Biochemist: This site on prophage pi2 protein 38, from Clostridia, mixes aromatic rings and prolines with charged loop residues. How does a minibinder cover the greasy parts while accommodating the polar ones?

Target: MTQPEFYNLIQSAGYPVVYHSFKASEEDPTKPPYIIYLITGSNNIGADNKVKVKINKYRVELYTSKKDLEAEQSLENVFDNASIFYDKVEVYIDTESMLQIIYEVEI

Starting binder: GIPKGLSKKDYNEAFKEASKYISKGQFDKLMEKMKGDVTANEVQKMAESVAKDEEAAEEILNILMYIYTLIKWRLANQ

The two are predicted to dock like this:
Amino acid sequence: MTQPEFYNLIQSAGYPVVYHSFKASEEDPTKPPYIIYLITGSNNIGADNKVKVKINKYRVELYTSKKDLEAEQSLENVFDNASIFYDKVEVYIDTESMLQIIYEVEI
Amino acid sequence: GIPKGLSKKDYNEAFKEASKYISKGQFDKLMEKMKGDVTANEVQKMAESVAKDEEAAEEILNILMYIYTLIKWRLANQ
């Protein structure tokens, strides 16, 4: 799934979505809940340095100010409805007083 | 010009990353296109139009998607 297609998909969860900044730690332009995503890699099947089949690895981070099951369900419903497998990890960020839900997706 | 929703600092830092792949003139032209109503798919085509190879296209796309999504978010929250 191309990055634009993936962006449009996760935006349907109903929260602001921003691609991970090379400087995101410098400025956070939004209040929770919000979603940050990035491409962490791709699986390529190719010859002559050409990609013939491409599966992208996406890291999707949902940020909330407290435990927010509605926000998590909204994003997970998008993945479930699209039949997308994901790994899920929850992290509390003391310095920001925020919860970070990390989804790892390959599509 | 600088698209509405980007600061001059955001613009300059984005160009610092993009300059590994494209000229200042190419970047400025892409930013002029960002002022219009573009779709995410059009942003991908913009990256491909200036990139010398697939690696450059991917890196430019990441930079442009950051700019694109940031503008969309900031304008929606005004």

Structural biologist: The starting design lays helix 4 across the target's Tyr7, Val18 and Tyr19, with helix 1 beside its Phe22 and Lys23 and helix 3 against its Pro4. These structures, and all effects on binding, are a model's presumably reasonable guesses rather than measurements.

Biochemist: What does E13N/Q44F do to the binder?

Structural biologist: Its predicted effect is negative. Binder Glu13, on helix 1, rests against target Lys23, which the shorter, neutral Asn only grazes. Phe44 keeps Gln44's contact with target Pro4. Losing an acid near lysine may hurt, but either mutation could be responsible.

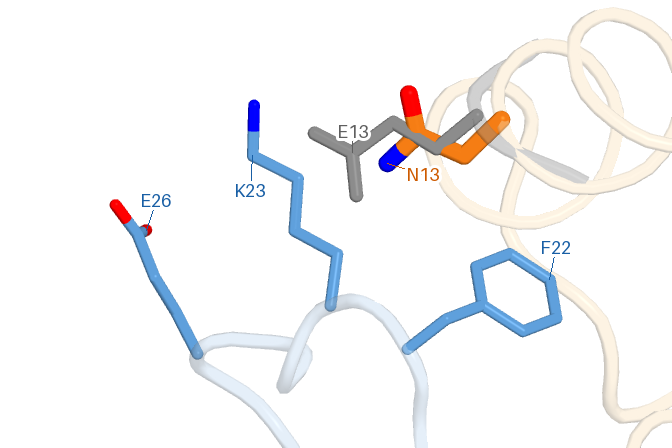
E13N beside target Phe22, Lys23 and Glu26, with the old side chain gray, the new orange and target residues blue. Here and below, any dashes link polar atoms that lie close in one sampled model; only those that persist from model to model count as bonds in the text.

Biochemist: And E13D/E58G?

Structural biologist: The predicted effect is about neutral. Asp13 keeps both the charge and the contact with target Lys23. Gly58, on helix 4, gives up a salt bridge to target Lys54, which therefore seems dispensable.

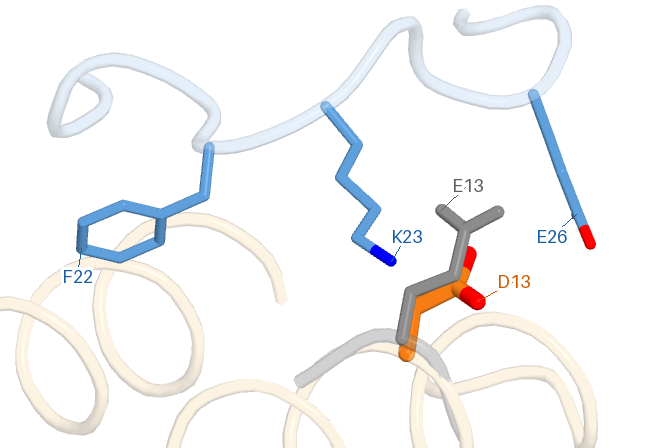
E13D with target Phe22, Lys23 and Glu26.

Biochemist: What about E13Y/E58I?

Structural biologist: That variant is less likely to bind, by the model. Tyr13 reaches target Phe22 as well as Lys23, while Ile58 loses the salt bridge. Since that loss was tolerated with glycine, I suspect the missing acid at 13.

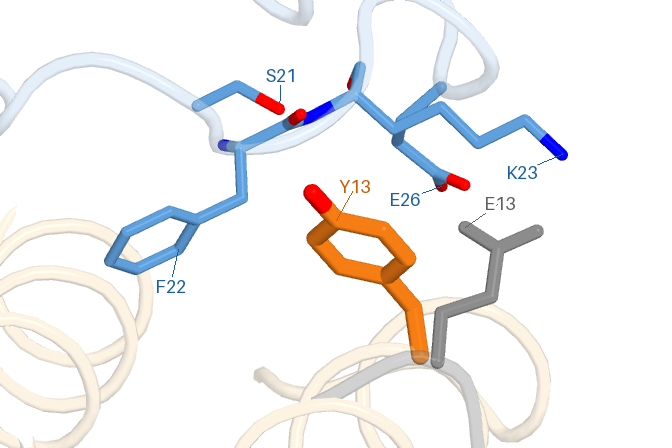
E13Y with target Ser21, Phe22, Lys23 and Glu26.

Biochemist: How does T69S/W73F, on helix 4, fare?

Structural biologist: The prediction is negative. Ser69 preserves Thr69's contacts with target Tyr7 and Val18 and its hydrogen bond to the Tyr19 backbone. Binder Trp73 covers target Pro16, Val18, Pro29 and Thr30, hydrogen-bonding to the last. Phe loses that bond and Pro29, reaching target Val17 and Tyr34 instead, perhaps a poorer fit.

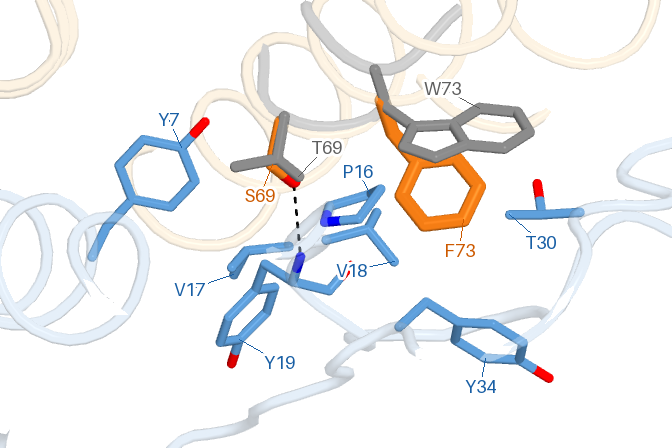
W73F and T69S with target Tyr7, Pro16, Val17, Val18, Tyr19, Thr30 and Tyr34.

Biochemist: Take M65F/W73L.

Structural biologist: By the model, binding is less likely. Leu73 covers the same patch as Trp, without the hydrogen bond. Binder Met65 lies against target Gln3 and Tyr7, whereas the stiffer Phe trades Tyr7 for Pro4 and Tyr19. Either change could carry the cost.

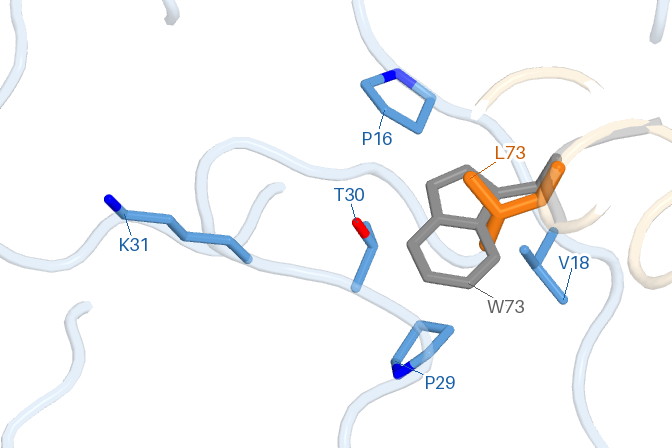
W73L with target Pro16, Val18, Pro29, Thr30 and Lys31.

Biochemist: And Q44L/W73N?

Structural biologist: The predicted effect is negative. Leu44 still meets target Pro4. Asn73 hydrogen-bonds to the backbone of target Val17 but abandons the packing around Pro16 and Val18, probably a poor exchange on a nonpolar patch.

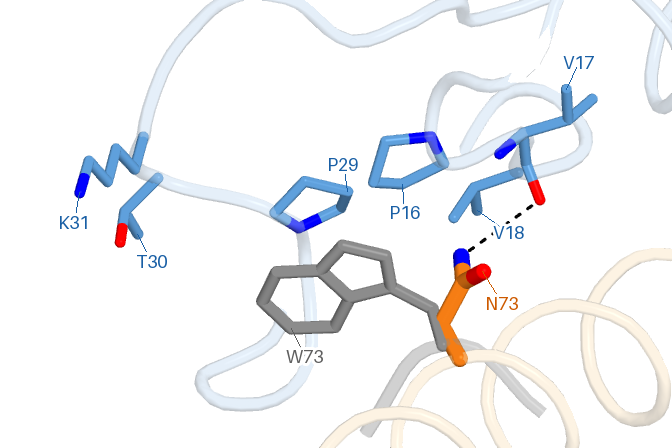
W73N with target Pro16, Val17, Val18, Pro29, Thr30 and Lys31.

Biochemist: What happens with E17Y/T69I?

Structural biologist: It is far less likely to bind, by the model. No reliable complex emerges, so the new contacts are unknown. Binder Glu17 had leaned on target Phe22, and Ile69 lacks a hydroxyl for the target's Tyr19 backbone, a plausible liability.

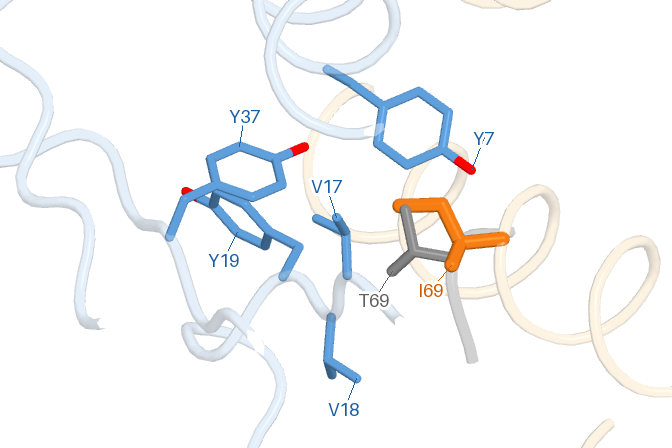
T69I with target Tyr7, Val17, Val18, Tyr19 and Tyr37.

Biochemist: How about E54V/W73L?

Structural biologist: The predicted effect is positive, and this becomes the incumbent. Binder Glu54, on helix 4, only brushed target Lys54, and Val makes no lasting contact. Leu73 retains the nonpolar patch, and binder Asp10 gains a salt bridge to target Lys23. Neither mutation can claim the gain alone, but Trp appears unnecessary, casting suspicion back on M65F.

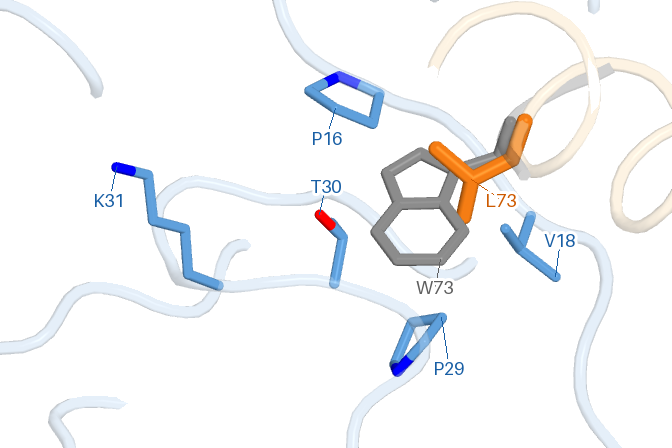
W73L with target Pro16, Val18, Pro29, Thr30 and Lys31.

Biochemist: On that incumbent, what does A40I/N62M do?

Structural biologist: It has a strongly negative predicted effect. Ile40, on helix 3, adds target Tyr7 to Ala's contact with Pro4. Met62 stays against target Tyr19 but forfeits Asn62's hydrogen bonds to it and Gln3. Binder Met65 also loses target Tyr7, and binder Tyr66 loses Tyr19, so crowding or lost polar pairing may unsettle helix 4.

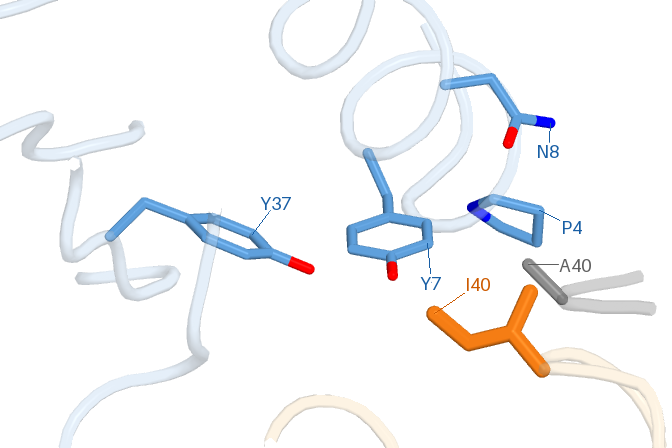
A40I with target Pro4, Tyr7, Asn8 and Tyr37.

Biochemist: And A14V/I63L?

Structural biologist: The model finds it about as likely to bind as the incumbent. Both binder positions touch target Phe22 before and after, suggesting that the ring accepts modest reshaping of its aliphatic neighbors.

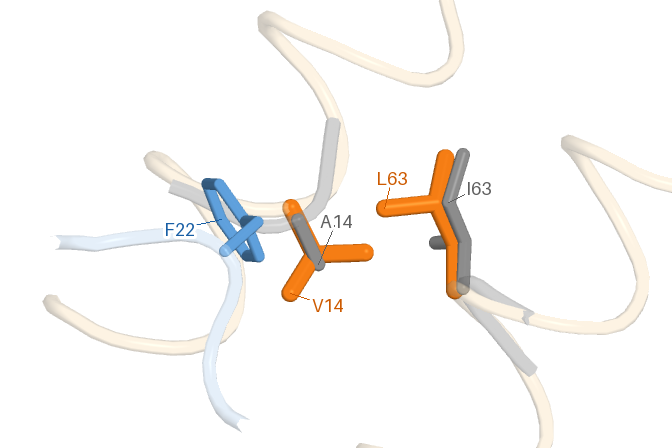
I63L and A14V with target Phe22.

Biochemist: What of Y66V/T69I?

Structural biologist: Binding becomes much less likely, by the model, which cannot place the binder with confidence. Val is probably too small to replace Tyr66 across target Val18, Tyr19, Ser21 and Phe22. However, T69I also featured in the earlier unresolved complex and might suffice alone.

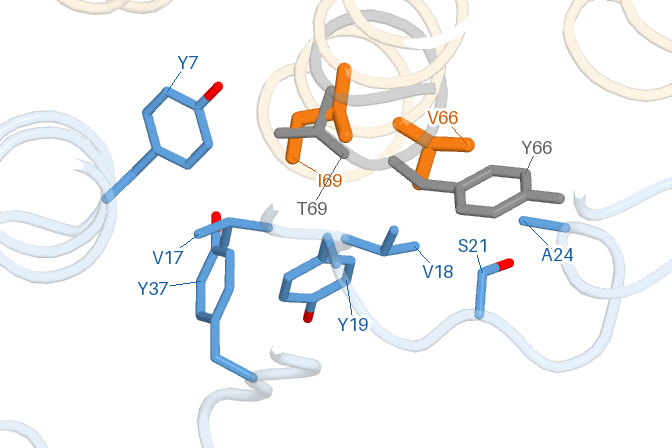
Y66V and T69I with target Tyr7, Val17, Val18, Tyr19, Ser21, Ala24 and Tyr37.

Biochemist: Consider Q44M/L73F.

Structural biologist: The predicted effect is strongly negative. Met44 adds target Thr2 to Pro4, while Phe73 again exchanges target Pro29 for Tyr34. Binder Arg74 gains a salt bridge to target Asp28, but binder Asp10 loses its bridge to Lys23, and binder Asn62 its hydrogen bond to Tyr19. The interface may be shifting unfavorably.

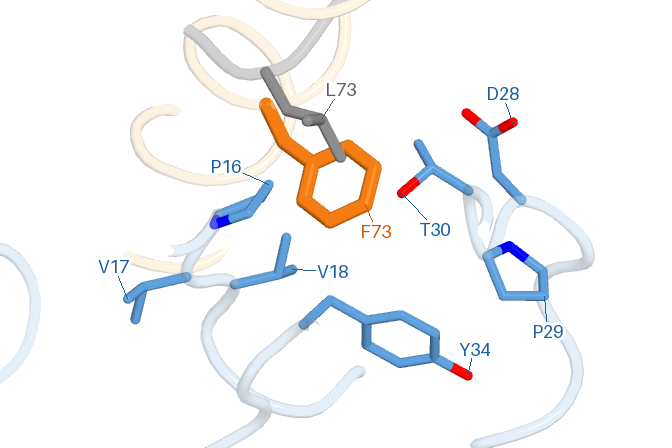
L73F with target Pro16, Val17, Val18, Asp28, Pro29, Thr30 and Tyr34.

Biochemist: How does A14D/E58R compare?

Structural biologist: It is more likely to bind, by the model, and takes over as incumbent. Asp14 keeps Ala's contact with target Phe22 and adds a salt bridge to Lys23. Arg58 loses the bridge to target Lys54, while binder Tyr66 gains a hydrogen bond to target Glu26. The added acid is an appealing explanation, though it is never tested alone.

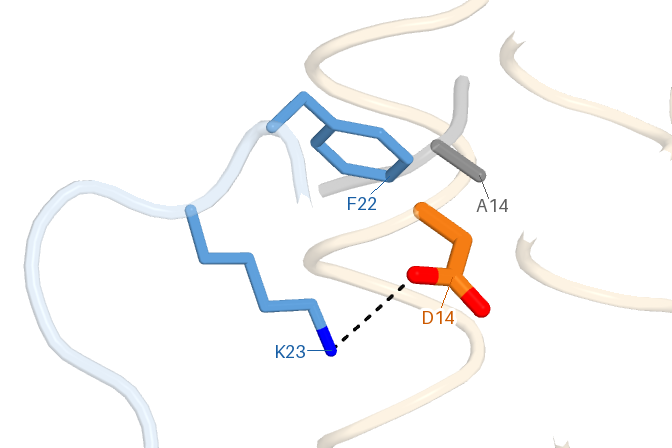
A14D with target Phe22 and Lys23.

Biochemist: From there, E13Q/Q44N?

Structural biologist: A large negative effect is predicted, with no trustworthy binding arrangement. Gln cannot keep binder Glu13's salt bridge to target Lys23, and the shorter Asn44 might miss target Pro4. This fits a preference for acid at 13, although every replacement at 44 has also accompanied a decline.

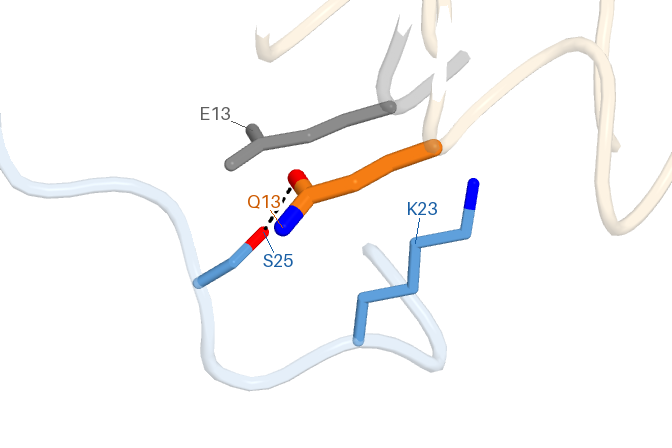
E13Q with target Lys23 and Ser25.

Biochemist: And E17F/N62W?

Structural biologist: By the model, that is far less likely to bind. Phe17 extends from target Phe22 to Lys23. Trp62 lies against target Tyr19 and Phe22 but loses Asn's hydrogen bonds, and binder Tyr66 loses its bond to target Glu26. As with Met62, nonpolar bulk seems a poor substitute, though Phe17 may contribute.

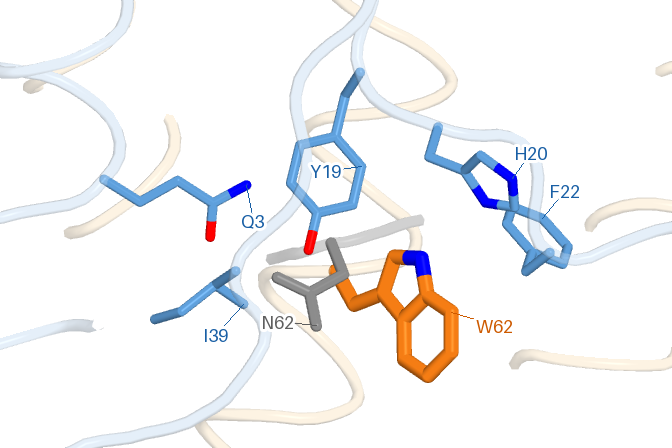
N62W with target Gln3, Tyr19, His20, Phe22 and Ile39.

Biochemist: What about Y66F/N77R?

Structural biologist: The prediction is strongly negative. Without the hydroxyl, Phe66 cannot hydrogen-bond to target Glu26, and it leaves Val18 and Phe22 while picking up Lys23. Arg77 replaces a glancing contact with target Thr30 by a hydrogen bond to the target's Asp28 backbone. The hydroxyl may position the ring, but Arg77's role is unresolved.

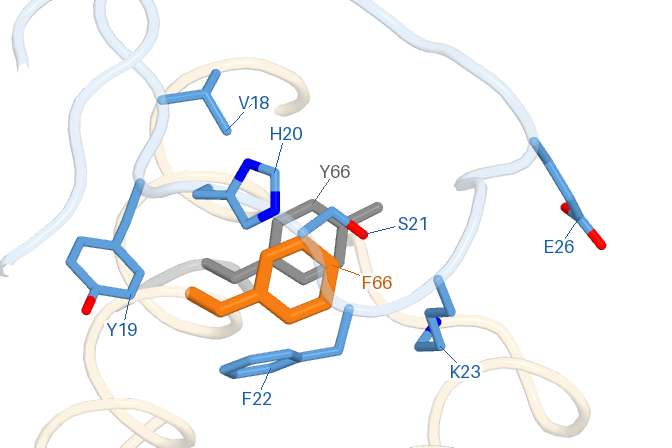
Y66F with target Val18, Tyr19, His20, Ser21, Phe22, Lys23 and Glu26.

Biochemist: Which design comes out best overall?

Structural biologist: The incumbent carrying A14D/E54V/E58R/W73L. By the model, it is far more likely to bind than the start, and its interface is confidently predicted.

Final binder: GIPKGLSKKDYNEDFKEASKYISKGQFDKLMEKMKGDVTANEVQKMAESVAKDVEAAREILNILMYIYTLIKLRLANQ

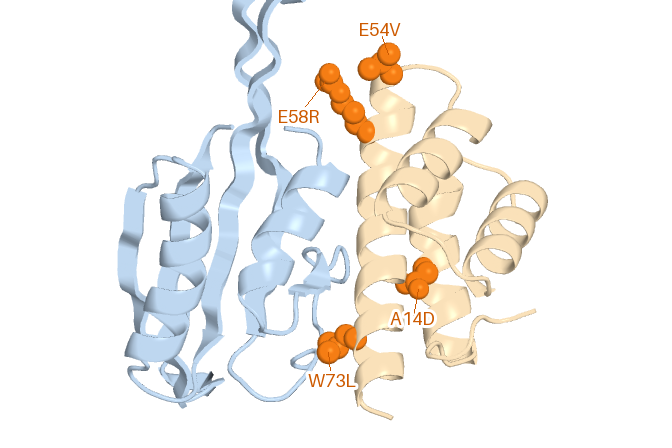
The final complex, with the target pale blue, the binder pale orange and side chains differing from the start as orange spheres.

Biochemist: So what does this target want from a binder?

Structural biologist: The predictions favor acids at binder positions 10, 13 and 14, around target Lys23. Helix 4 carries the core. It favors Asn62 for hydrogen bonds to target Gln3 and Tyr19, flexible Met65 against Tyr7, Tyr66 spanning Val18 to Glu26, and Thr69 bonding to the Tyr19 backbone. Leu73 suits the target's nonpolar patch around Pro16 and Pro29, and Ile or Leu at binder 63 suits its Phe22. The salt bridge to target Lys54 looks optional.

On the binder, the predictions argue against neutralizing 13, nonpolar bulk at 62, removing the hydroxyl at 66 or 69, and Phe or Asn at 73. They also favor leaving Glu17, Ala40 and Gln44 alone. Because mutations came in pairs, each preference remains an inference.